Residue-by-residue variation in a 66-residue minibinder for a YdhG-like domain-containing protein from Bacteroidota

The target is a YdhG-like domain-containing protein from Bacteroidota; its sequence, possibly one domain of the full protein, is: MDNRINNEVSENMDRLDLPLRNEIQNLRYIILNANENLEENMKWNAPNYHIKDADRITMKLYPPNQIQIIFHRGAKTQAQPEEKLLANDFGLLDWKSNDRAVLTLKDINDIELNKGKITSLVQSWLAATT
The starting minibinder, which serves as the first parent sequence, is: MSLEEKIFEFANKRLKELYKGTNVTVLFQFEIDEEKKRATIYYVVLGGSDEEKYFYIDEEEFEKLQ

Structure prediction before any mutation:
């Protein structure tokens, strides 16, 4: 198992000890394993995933009864695509704009049931934005 | 709740209200200065301004969170 798990992220997740810490840990592995070029760091007090300097996937961990995965193209404003960046989102994404979407997961069953789809979403997002 | 958790909750509530009715995504982090009894909240607004923004939790409010 490739483990590009970032030590600072792990230390912060241990310190915060959120109710969904095991689910967060599972998602960290799923996201990192979806693309070998992803790197993990702490940004905005949450796990953040980037390729080089390009932030692409960020978790939002509050309120602590759910986990949101934010698919985005970074904080810097870019020209809006004419259509959503993913043609197939498996019905799982809440699109805020054509280049920003949110996946909400509430428990381990959501993650286990959708592991393959979550992997595909990460892969497709990175293919569309890098 | 820890001080850190109370600051998260305060900042999340304030930012959620500030951007209520919009389609933006707000991401934030904070720094705690316990000596000065202050926290600084830094945030970005995805789908809004490019500019990183901030506000303080000043000493009066900081003490209420403890």
């Amino acid at each position: 198992m490739d483990n590009r798990i970032n030590n600072e992220v792990s230390e912060n997740m241990d310190r915060l000890d959120l109710p969904l810490r095991n689910e967060i840990q599972n998602l960290r592995y799923i996201i990192l394993n979806a693309n070998e070029n992803l790197e993990e760091n702490m940004k905005w007090n949450a796990p953040n995933y980037h390729i080089k300097d390009a932030d692409r996937i960020t978790m939002k961990l509050y309120p602590p009864n759910q986990i949101q995965i934010i698919f985005h193209r970074g904080a810097k404003t870019q020209a809006q695509p004419e259509e959503k960046l993913l043609a197939n989102d498996f019905g799982l994404l809440d699109w805020k704009s054509n280049d920003r979407a949110v996946l909400t997961l509430k428990d381990i069953n959501d993650i286990e049931l959708n592991k393959g789809k979550i992997t595909s979403l990460v892969q497709s997002w990175l293919a569309a934005t890098t | 709740m820890s001080l850190e958790e109370k600051i998260f909750e305060f900042a999340n509530k304030r930012l959620k209200e500030l951007y209520k009715g919009t389609n933006v995504t707000v991401l934030f982090q904070f720094e705690i200065d316990e000596e000065k009894k202050r926290a600084t909240i830094y945030y970005v607004v995805l789908g809004g301004s490019d500019e990183e923004k901030y506000f303080y939790i000043d000493e009066e409010e900081f003490e209420k969170l403890q």
All structures and rankings below are computed predictions, and no laboratory measurement of binding supports them.

The first variant is p.Asn23Asp/p.Gln29Trp, and it ranks lower than the parent sequence, which is kept. In the parent, Asn23, in a binder loop, bonds through its side chain to the backbone of target Lys96 and through its own backbone to target Arg100. Asp23 keeps neither and only grazes target Asn45. On the first strand, the Gln29 side chain hydrogen-bonds to the backbone of target Trp44 and lies against that residue, whereas Trp29 sits against target Ala75 in a different pose. A plausible reason is that the bulky indole cannot replace the compact amide of Gln29, though the two mutations are not separated.

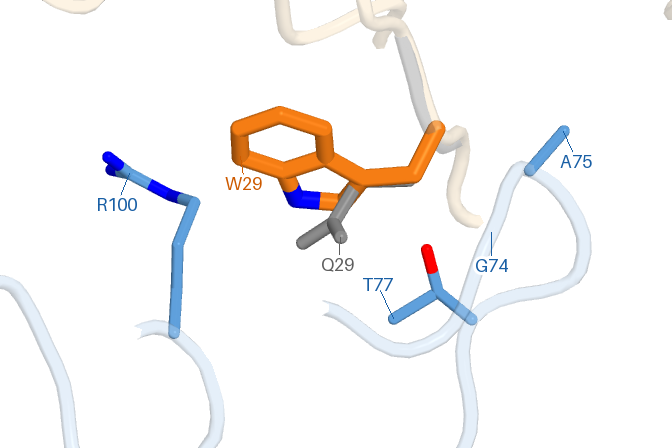
Close-up of p.Gln29Trp, with the old side chain gray, the new one orange and target residues Gly74, Ala75, Thr77 and Arg100 blue; the old binder is laid onto the new pose. Dashes in these pictures mark polar contacts in a single prediction; only those that persist from model to model count as bonds in the text.

Next comes p.Glu5Gln/p.Tyr54Lys, which comes out ahead in the prediction and becomes the parent sequence. Glu5, on the binder's first helix, makes only slight contact with target Leu16 and Tyr62. Gln5 hydrogen-bonds through its side chain to the Leu16 backbone and rests against Leu16. The likely benefit is a neutral amide that can hydrogen-bond without carrying a charge. Position 54, on the third strand, has no steady target contact before or after, so its contribution is unclear. Binder Asn12 also gains packing against target Tyr62, and binder Phe28 a backbone bond with target Asn45.

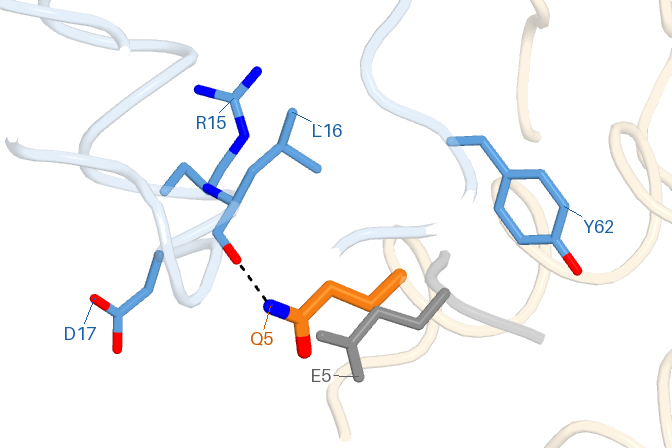
Close-up of p.Glu5Gln beside target residues Arg15, Leu16, Asp17 and Tyr62.

With p.Phe28Gln/p.Asp50Trp, the variant ranks far lower, and the parent sequence stays. Phe28, on the first strand, loses its backbone bond with target Asn45 as Gln28 moves against target Lys60. Asp50, in a loop, had hydrogen-bonded through its side chain to both the backbone and side chain of target Thr77 while lying against Lys76. Trp50 instead meets target Tyr62, Pro63 and Pro64 in a changed pose. Trp offers neither the negative charge nor the carboxylate of Asp, which probably suits it poorly to the Lys76 and Thr77 site.

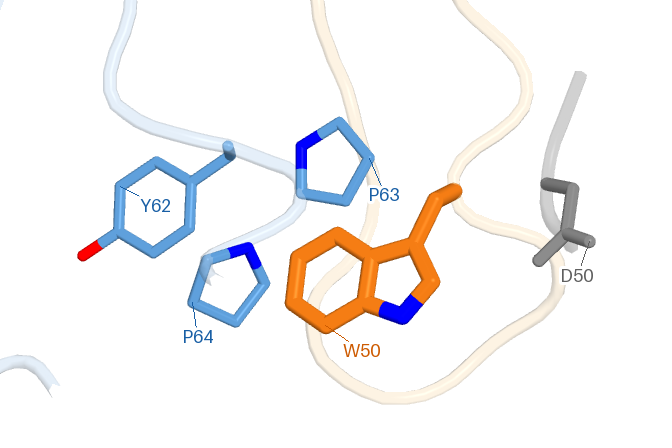
Close-up of p.Asp50Trp, with target residues Tyr62, Pro63 and Pro64 drawn and the old binder laid onto the new pose.

The variant p.Glu4Lys/p.Phe30Ile is predicted to be deleterious, so the parent sequence is unchanged. On the first helix, Glu4 forms a salt bridge with target Arg15; Lys4 lies against target Leu16 instead. On the first strand, Phe30 packs against target Asn45, which Ile30 only grazes. Gln5 also loses its packing on Leu16. Placing a positive charge near Arg15 is the clearest likely cost, but the smaller Ile30 may contribute.

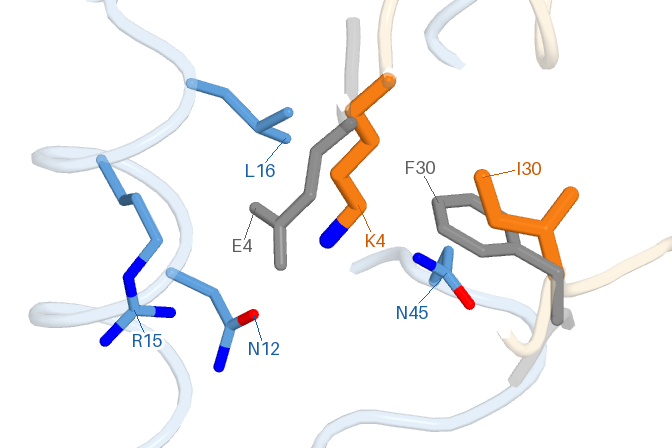
Close-up of p.Glu4Lys and p.Phe30Ile, with target residues Asn12, Arg15, Leu16 and Asn45 drawn.

For p.Glu9Leu/p.Asn23Phe, the prediction falls far behind the parent sequence, which is retained. Glu9, on the first helix, makes a slight contact with target Tyr62 that Leu9 lacks. Phe23 keeps the loop's backbone bond to target Arg100. Elsewhere, binder Val44 loses packing against target Ala75, and Asp50 loses packing against Thr77. These modest changes do not fully explain so large a drop, nor show which mutation causes it.

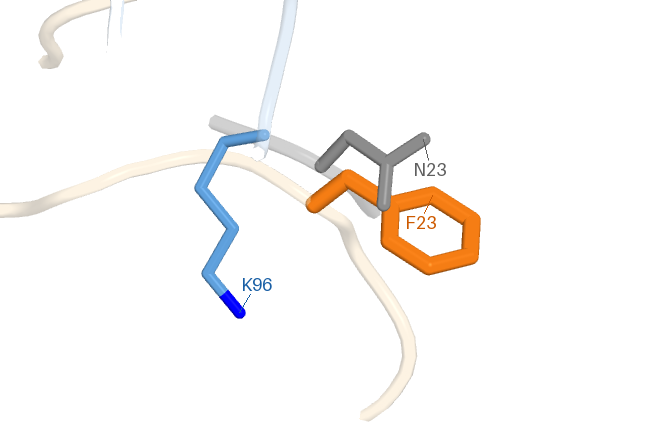
Close-up of p.Asn23Phe near target residue Lys96.

The pair p.Gln5Lys/p.Gly47Ala also ranks far lower, leaving the parent sequence in place. Lys5 loses the side-chain bond to the backbone of target Leu16 and keeps only light contact with Leu16 and Asp17. Loop residue 47 touches target Arg100 slightly in both versions. Farther away, Val26 loses its backbone bond to target Lys60, and Asp50 loses its hydrogen bonds to Thr77. One likely factor is that a positive side chain close to Arg15 is less suitable than neutral Gln, but the distant losses cannot be assigned to either mutation.

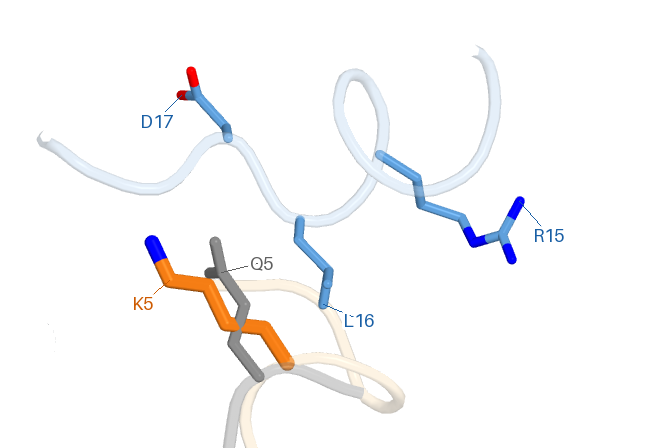
Close-up of p.Gln5Lys beside target residues Arg15, Leu16 and Asp17.

Much the same verdict meets p.Glu4Arg/p.Asn23Gln: far behind in the prediction, with the parent sequence carried on. Arg4 replaces the salt bridge to target Arg15 with a slight contact, and neighboring Gln5 loses both its bond to the Leu16 backbone and its packing there. Gln23 preserves the backbone bond to target Arg100. Repulsion between like charges at Arg4 and Arg15 is a reasonable explanation for at least part of the loss.

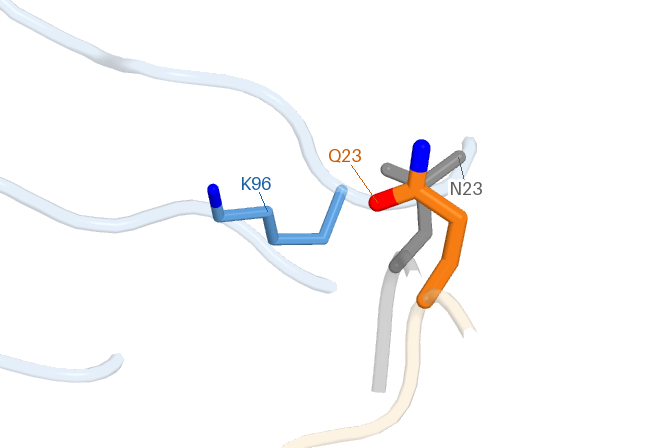
Close-up of p.Asn23Gln near target residue Lys96.

The variant p.Phe8Leu/p.Tyr42Lys ranks higher and becomes the new parent sequence. On the first helix, Phe8 packs against target Asn45 and Leu61; Leu8 packs against Asn45 and Tyr62. Position 42, on the second strand, has no steady target contact in either version. Glu4 gains packing on target Leu16 and Gln29 on Asn45, while Phe28 loses its backbone bond with Asn45. The smaller, still hydrophobic Leu8 may fit better, but the contacts do not isolate its effect from that of Lys42.

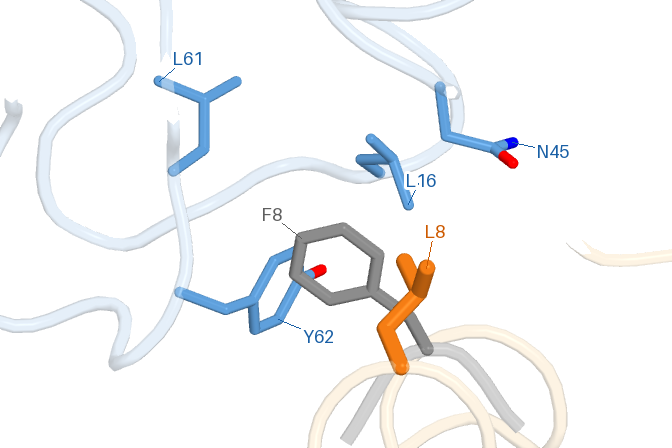
Close-up of p.Phe8Leu, with target residues Leu16, Asn45, Leu61 and Tyr62 drawn.

On the first strand, p.Thr25Leu/p.Gln29Pro is predicted to be strongly deleterious, and the parent sequence remains. Thr25 packs against target Ile70 and Arg100 and hydrogen-bonds to Arg100 through its side chain; Gln29 bonds to the Trp44 backbone and packs against Trp44 and Asn45. The variant's placement is too uncertain for its new contacts to be read. Neither Leu nor Pro has a side chain able to form the hydrogen bonds lost, which probably matters.

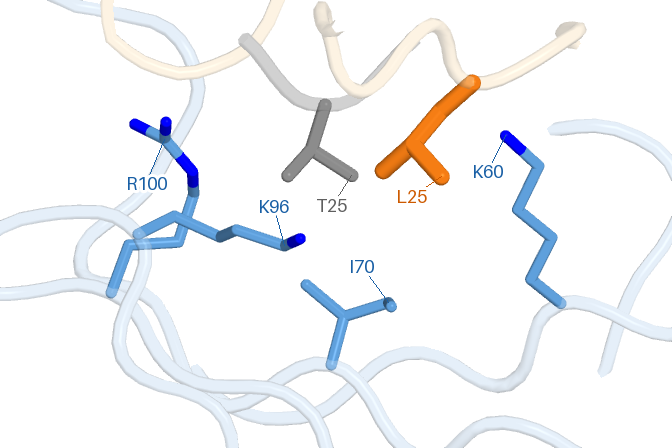
Close-up of p.Thr25Leu, with the variant laid onto the earlier design's pose and target residues Lys60, Ile70, Lys96 and Arg100 drawn.

Then p.Leu27Ile/p.Phe28Asn ranks lower than the parent sequence, which is kept. Leu27, on the first strand, packs against target Trp44 and Thr58; Ile27 loses that packing and makes a backbone bond to target Asn45. Asn28 gains packing on Trp44 and its own backbone bond to Asn45. As the pose shifts, Glu4, Leu8 and Asn23 lose contacts, although Met1, Gln5 and Glu9 gain some. Ile is as oily as Leu, so side-chain shape may matter at position 27, but the paired mutation leaves this uncertain.

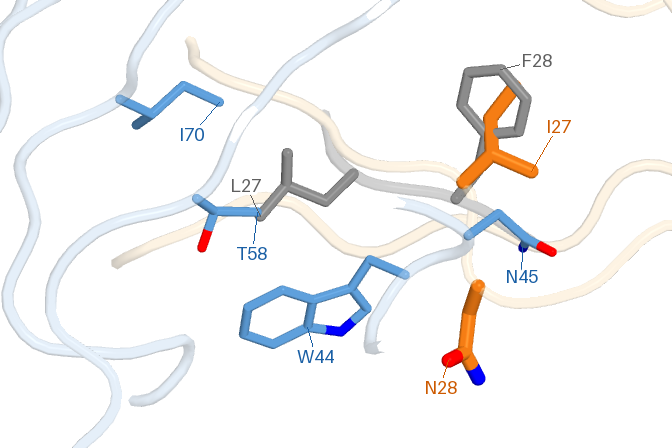
Close-up of p.Leu27Ile and p.Phe28Asn, with target residues Trp44, Asn45, Thr58 and Ile70 drawn.

In p.Leu8Tyr/p.Asp50Glu, the outcome is far behind the parent sequence, which stands. Tyr8 keeps packing against target Tyr62 but loses Asn45. Glu50 retains its charge, its contacts with Lys76 and Thr77 and a bond to the Thr77 backbone, yet loses the bond to the Thr77 side chain. Contacts of Glu4, Gln5 and Gln29 also disappear. The longer Glu may place its carboxylate less well than Asp, while the larger Tyr8 could account for part of the drop.

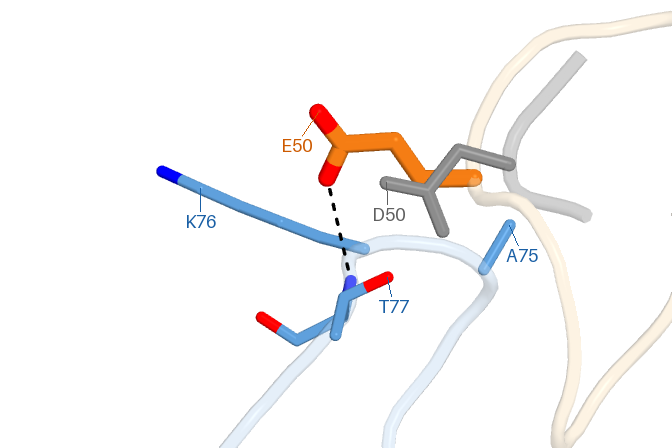
Close-up of p.Asp50Glu beside target residues Ala75, Lys76 and Thr77.

A far lower rank also goes to p.Glu4Lys/p.Thr25Val, so the parent sequence does not change. Lys4 reduces the salt bridge with target Arg15 and the packing on Leu16 to slight contacts. Val25 still packs against target Ile70 and Arg100 but has lost the hydrogen bond to Arg100. Leu8, Gln29 and Leu46 lose contacts as well. Val lacks the hydroxyl of Thr, a likely cost that here cannot be separated from the charge reversal at position 4.

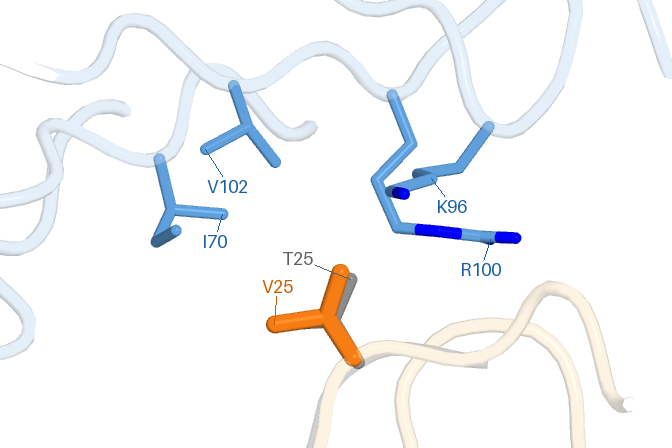
Close-up of p.Thr25Val, with target residues Ile70, Lys96, Arg100 and Val102 drawn.

The variant p.Phe28Trp/p.Asp50Glu comes out behind in the prediction, and the parent sequence persists. Phe28 only brushes target Trp44 and Asn45, whereas Trp28 packs against target Lys60. Glu50 keeps its bond to the Thr77 backbone and its packing on Lys76, but again loses the bond to the Thr77 side chain. Gly48 loses its backbone bond to Thr77 too. The extra length of Glu relative to Asp is a plausible cause, though not an isolated one.

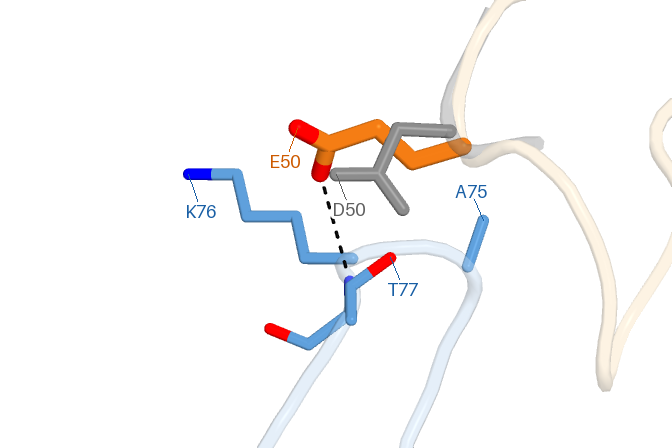
Close-up of p.Asp50Glu in the variant that also carries p.Phe28Trp, with target residues Ala75, Lys76 and Thr77 drawn.

Another first-strand pair, p.Leu27Val/p.Phe28Glu, ranks lower, and the parent sequence is retained. Val27 gives up the packing of Leu27 on target Trp44 and Thr58 for a backbone bond to Asn45, while Glu28 packs against Trp44. The pose shifts, with losses at Glu4, Leu8 and Asn23 and gains at Gln5, Asn12 and Gly21. Val is smaller than Leu and probably fills this contact less well, although Glu28 may also weigh on the result.

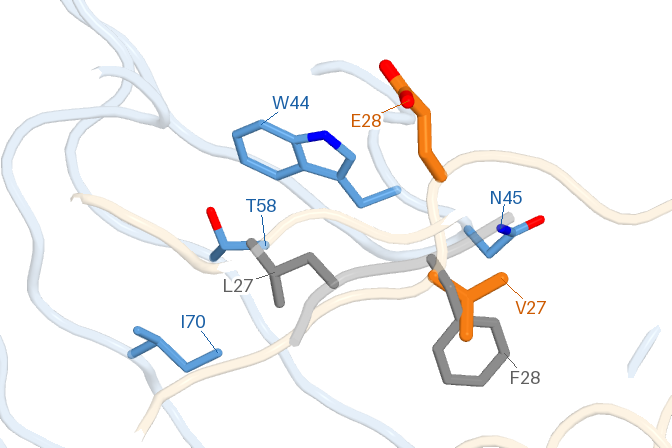
Close-up of p.Leu27Val and p.Phe28Glu, with target residues Trp44, Asn45, Thr58 and Ile70 drawn.

With p.Gln29Leu/p.Gly47Arg, the prediction drops far below the parent sequence, which is kept. Gln29 bonds to the backbone of target Trp44 and packs against Trp44 and Asn45; Gly47 only grazes Arg100. The variant has no reliably modelled placement, so its replacement contacts are unknown. Leu29 cannot supply the side-chain hydrogen bond of Gln29, while Arg47 introduces a separate, unresolved change.

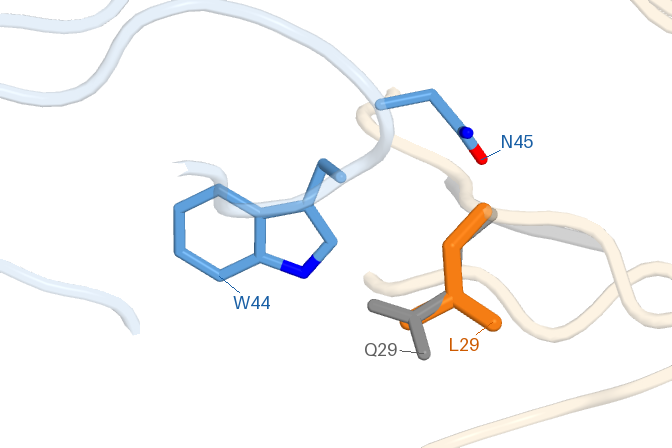
Close-up of p.Gln29Leu beside target residues Trp44 and Asn45.

Finally, p.Leu8Ala/p.Asn23Val is predicted to be neutral, ranking about level with the parent sequence, which is not replaced. Ala8 loses packing against target Asn45 and keeps a slight contact with Tyr62; Gln29 also loses packing on Asn45. Val23 preserves the backbone bond to Arg100, which does not depend on the Asn side chain. The contacts do not show why the losses at position 8 carry no net penalty.

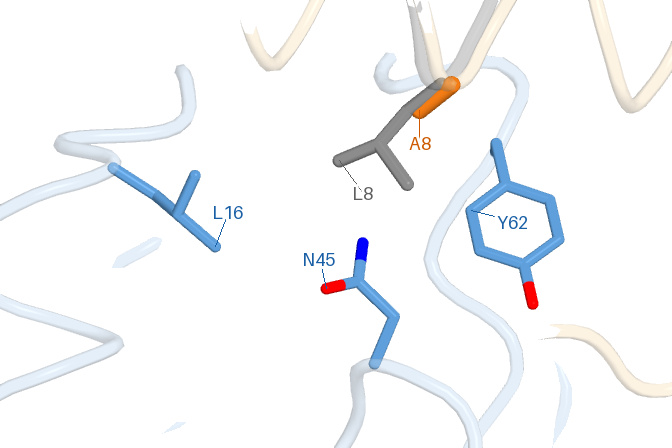
Close-up of p.Leu8Ala beside target residues Leu16, Asn45 and Tyr62.

The overall best design is therefore the parent sequence carrying p.Glu5Gln/p.Phe8Leu/p.Tyr42Lys/p.Tyr54Lys, which ranks far higher than the starting design: MSLEQKILEFANKRLKELYKGTNVTVLFQFEIDEEKKRATIKYVVLGGSDEEKKFYIDEEEFEKLQ

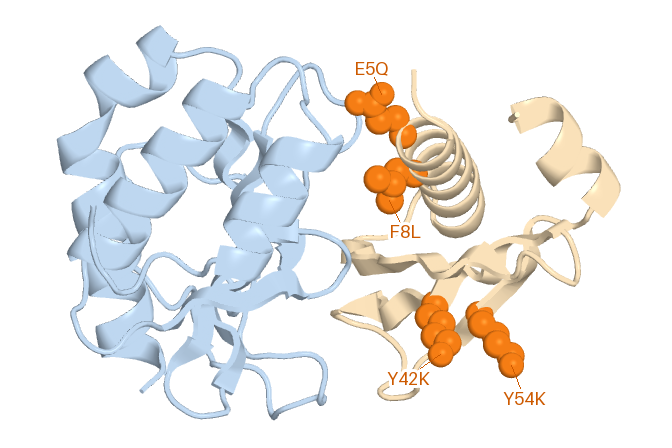
The whole final complex, with the target pale blue, the binder pale orange and the side chains that differ from the start shown as orange spheres.

The predictions favor a binder that meets this target with one helix, the edge formed by its first two strands, and a nearby loop. On the helix, position 4 favors a negative side chain facing target Arg15; every Lys or Arg tried there ranks lower, always alongside another mutation. Position 5 favors neutral, polar Gln near Leu16 over Glu or Lys. Position 8 accepts a modest hydrophobic residue: Leu accompanies a gain over Phe, Ala accompanies no change, and Tyr a large loss.

On the first strand, position 25 favors Thr, which combines packing with a hydrogen bond to Arg100. Position 27 favors Leu against Trp44 and Thr58. Position 29 favors Gln, whose amide reaches the Trp44 backbone; Trp, Pro and Leu all accompany losses. Phe30 is best kept, on thinner evidence. In the loop, position 50 favors Asp beside Lys76 and Thr77, since even Glu accompanies lower ranks. At position 23, the backbone bond to Arg100 survives several side chains, so the residue's identity appears less decisive. What to avoid is positive charge near Arg15, loss of side-chain hydrogen bonding at positions 25, 29 and 50, and oversized residues at position 8. Because the mutations were tested in pairs, these remain preferences rather than proven single-residue effects.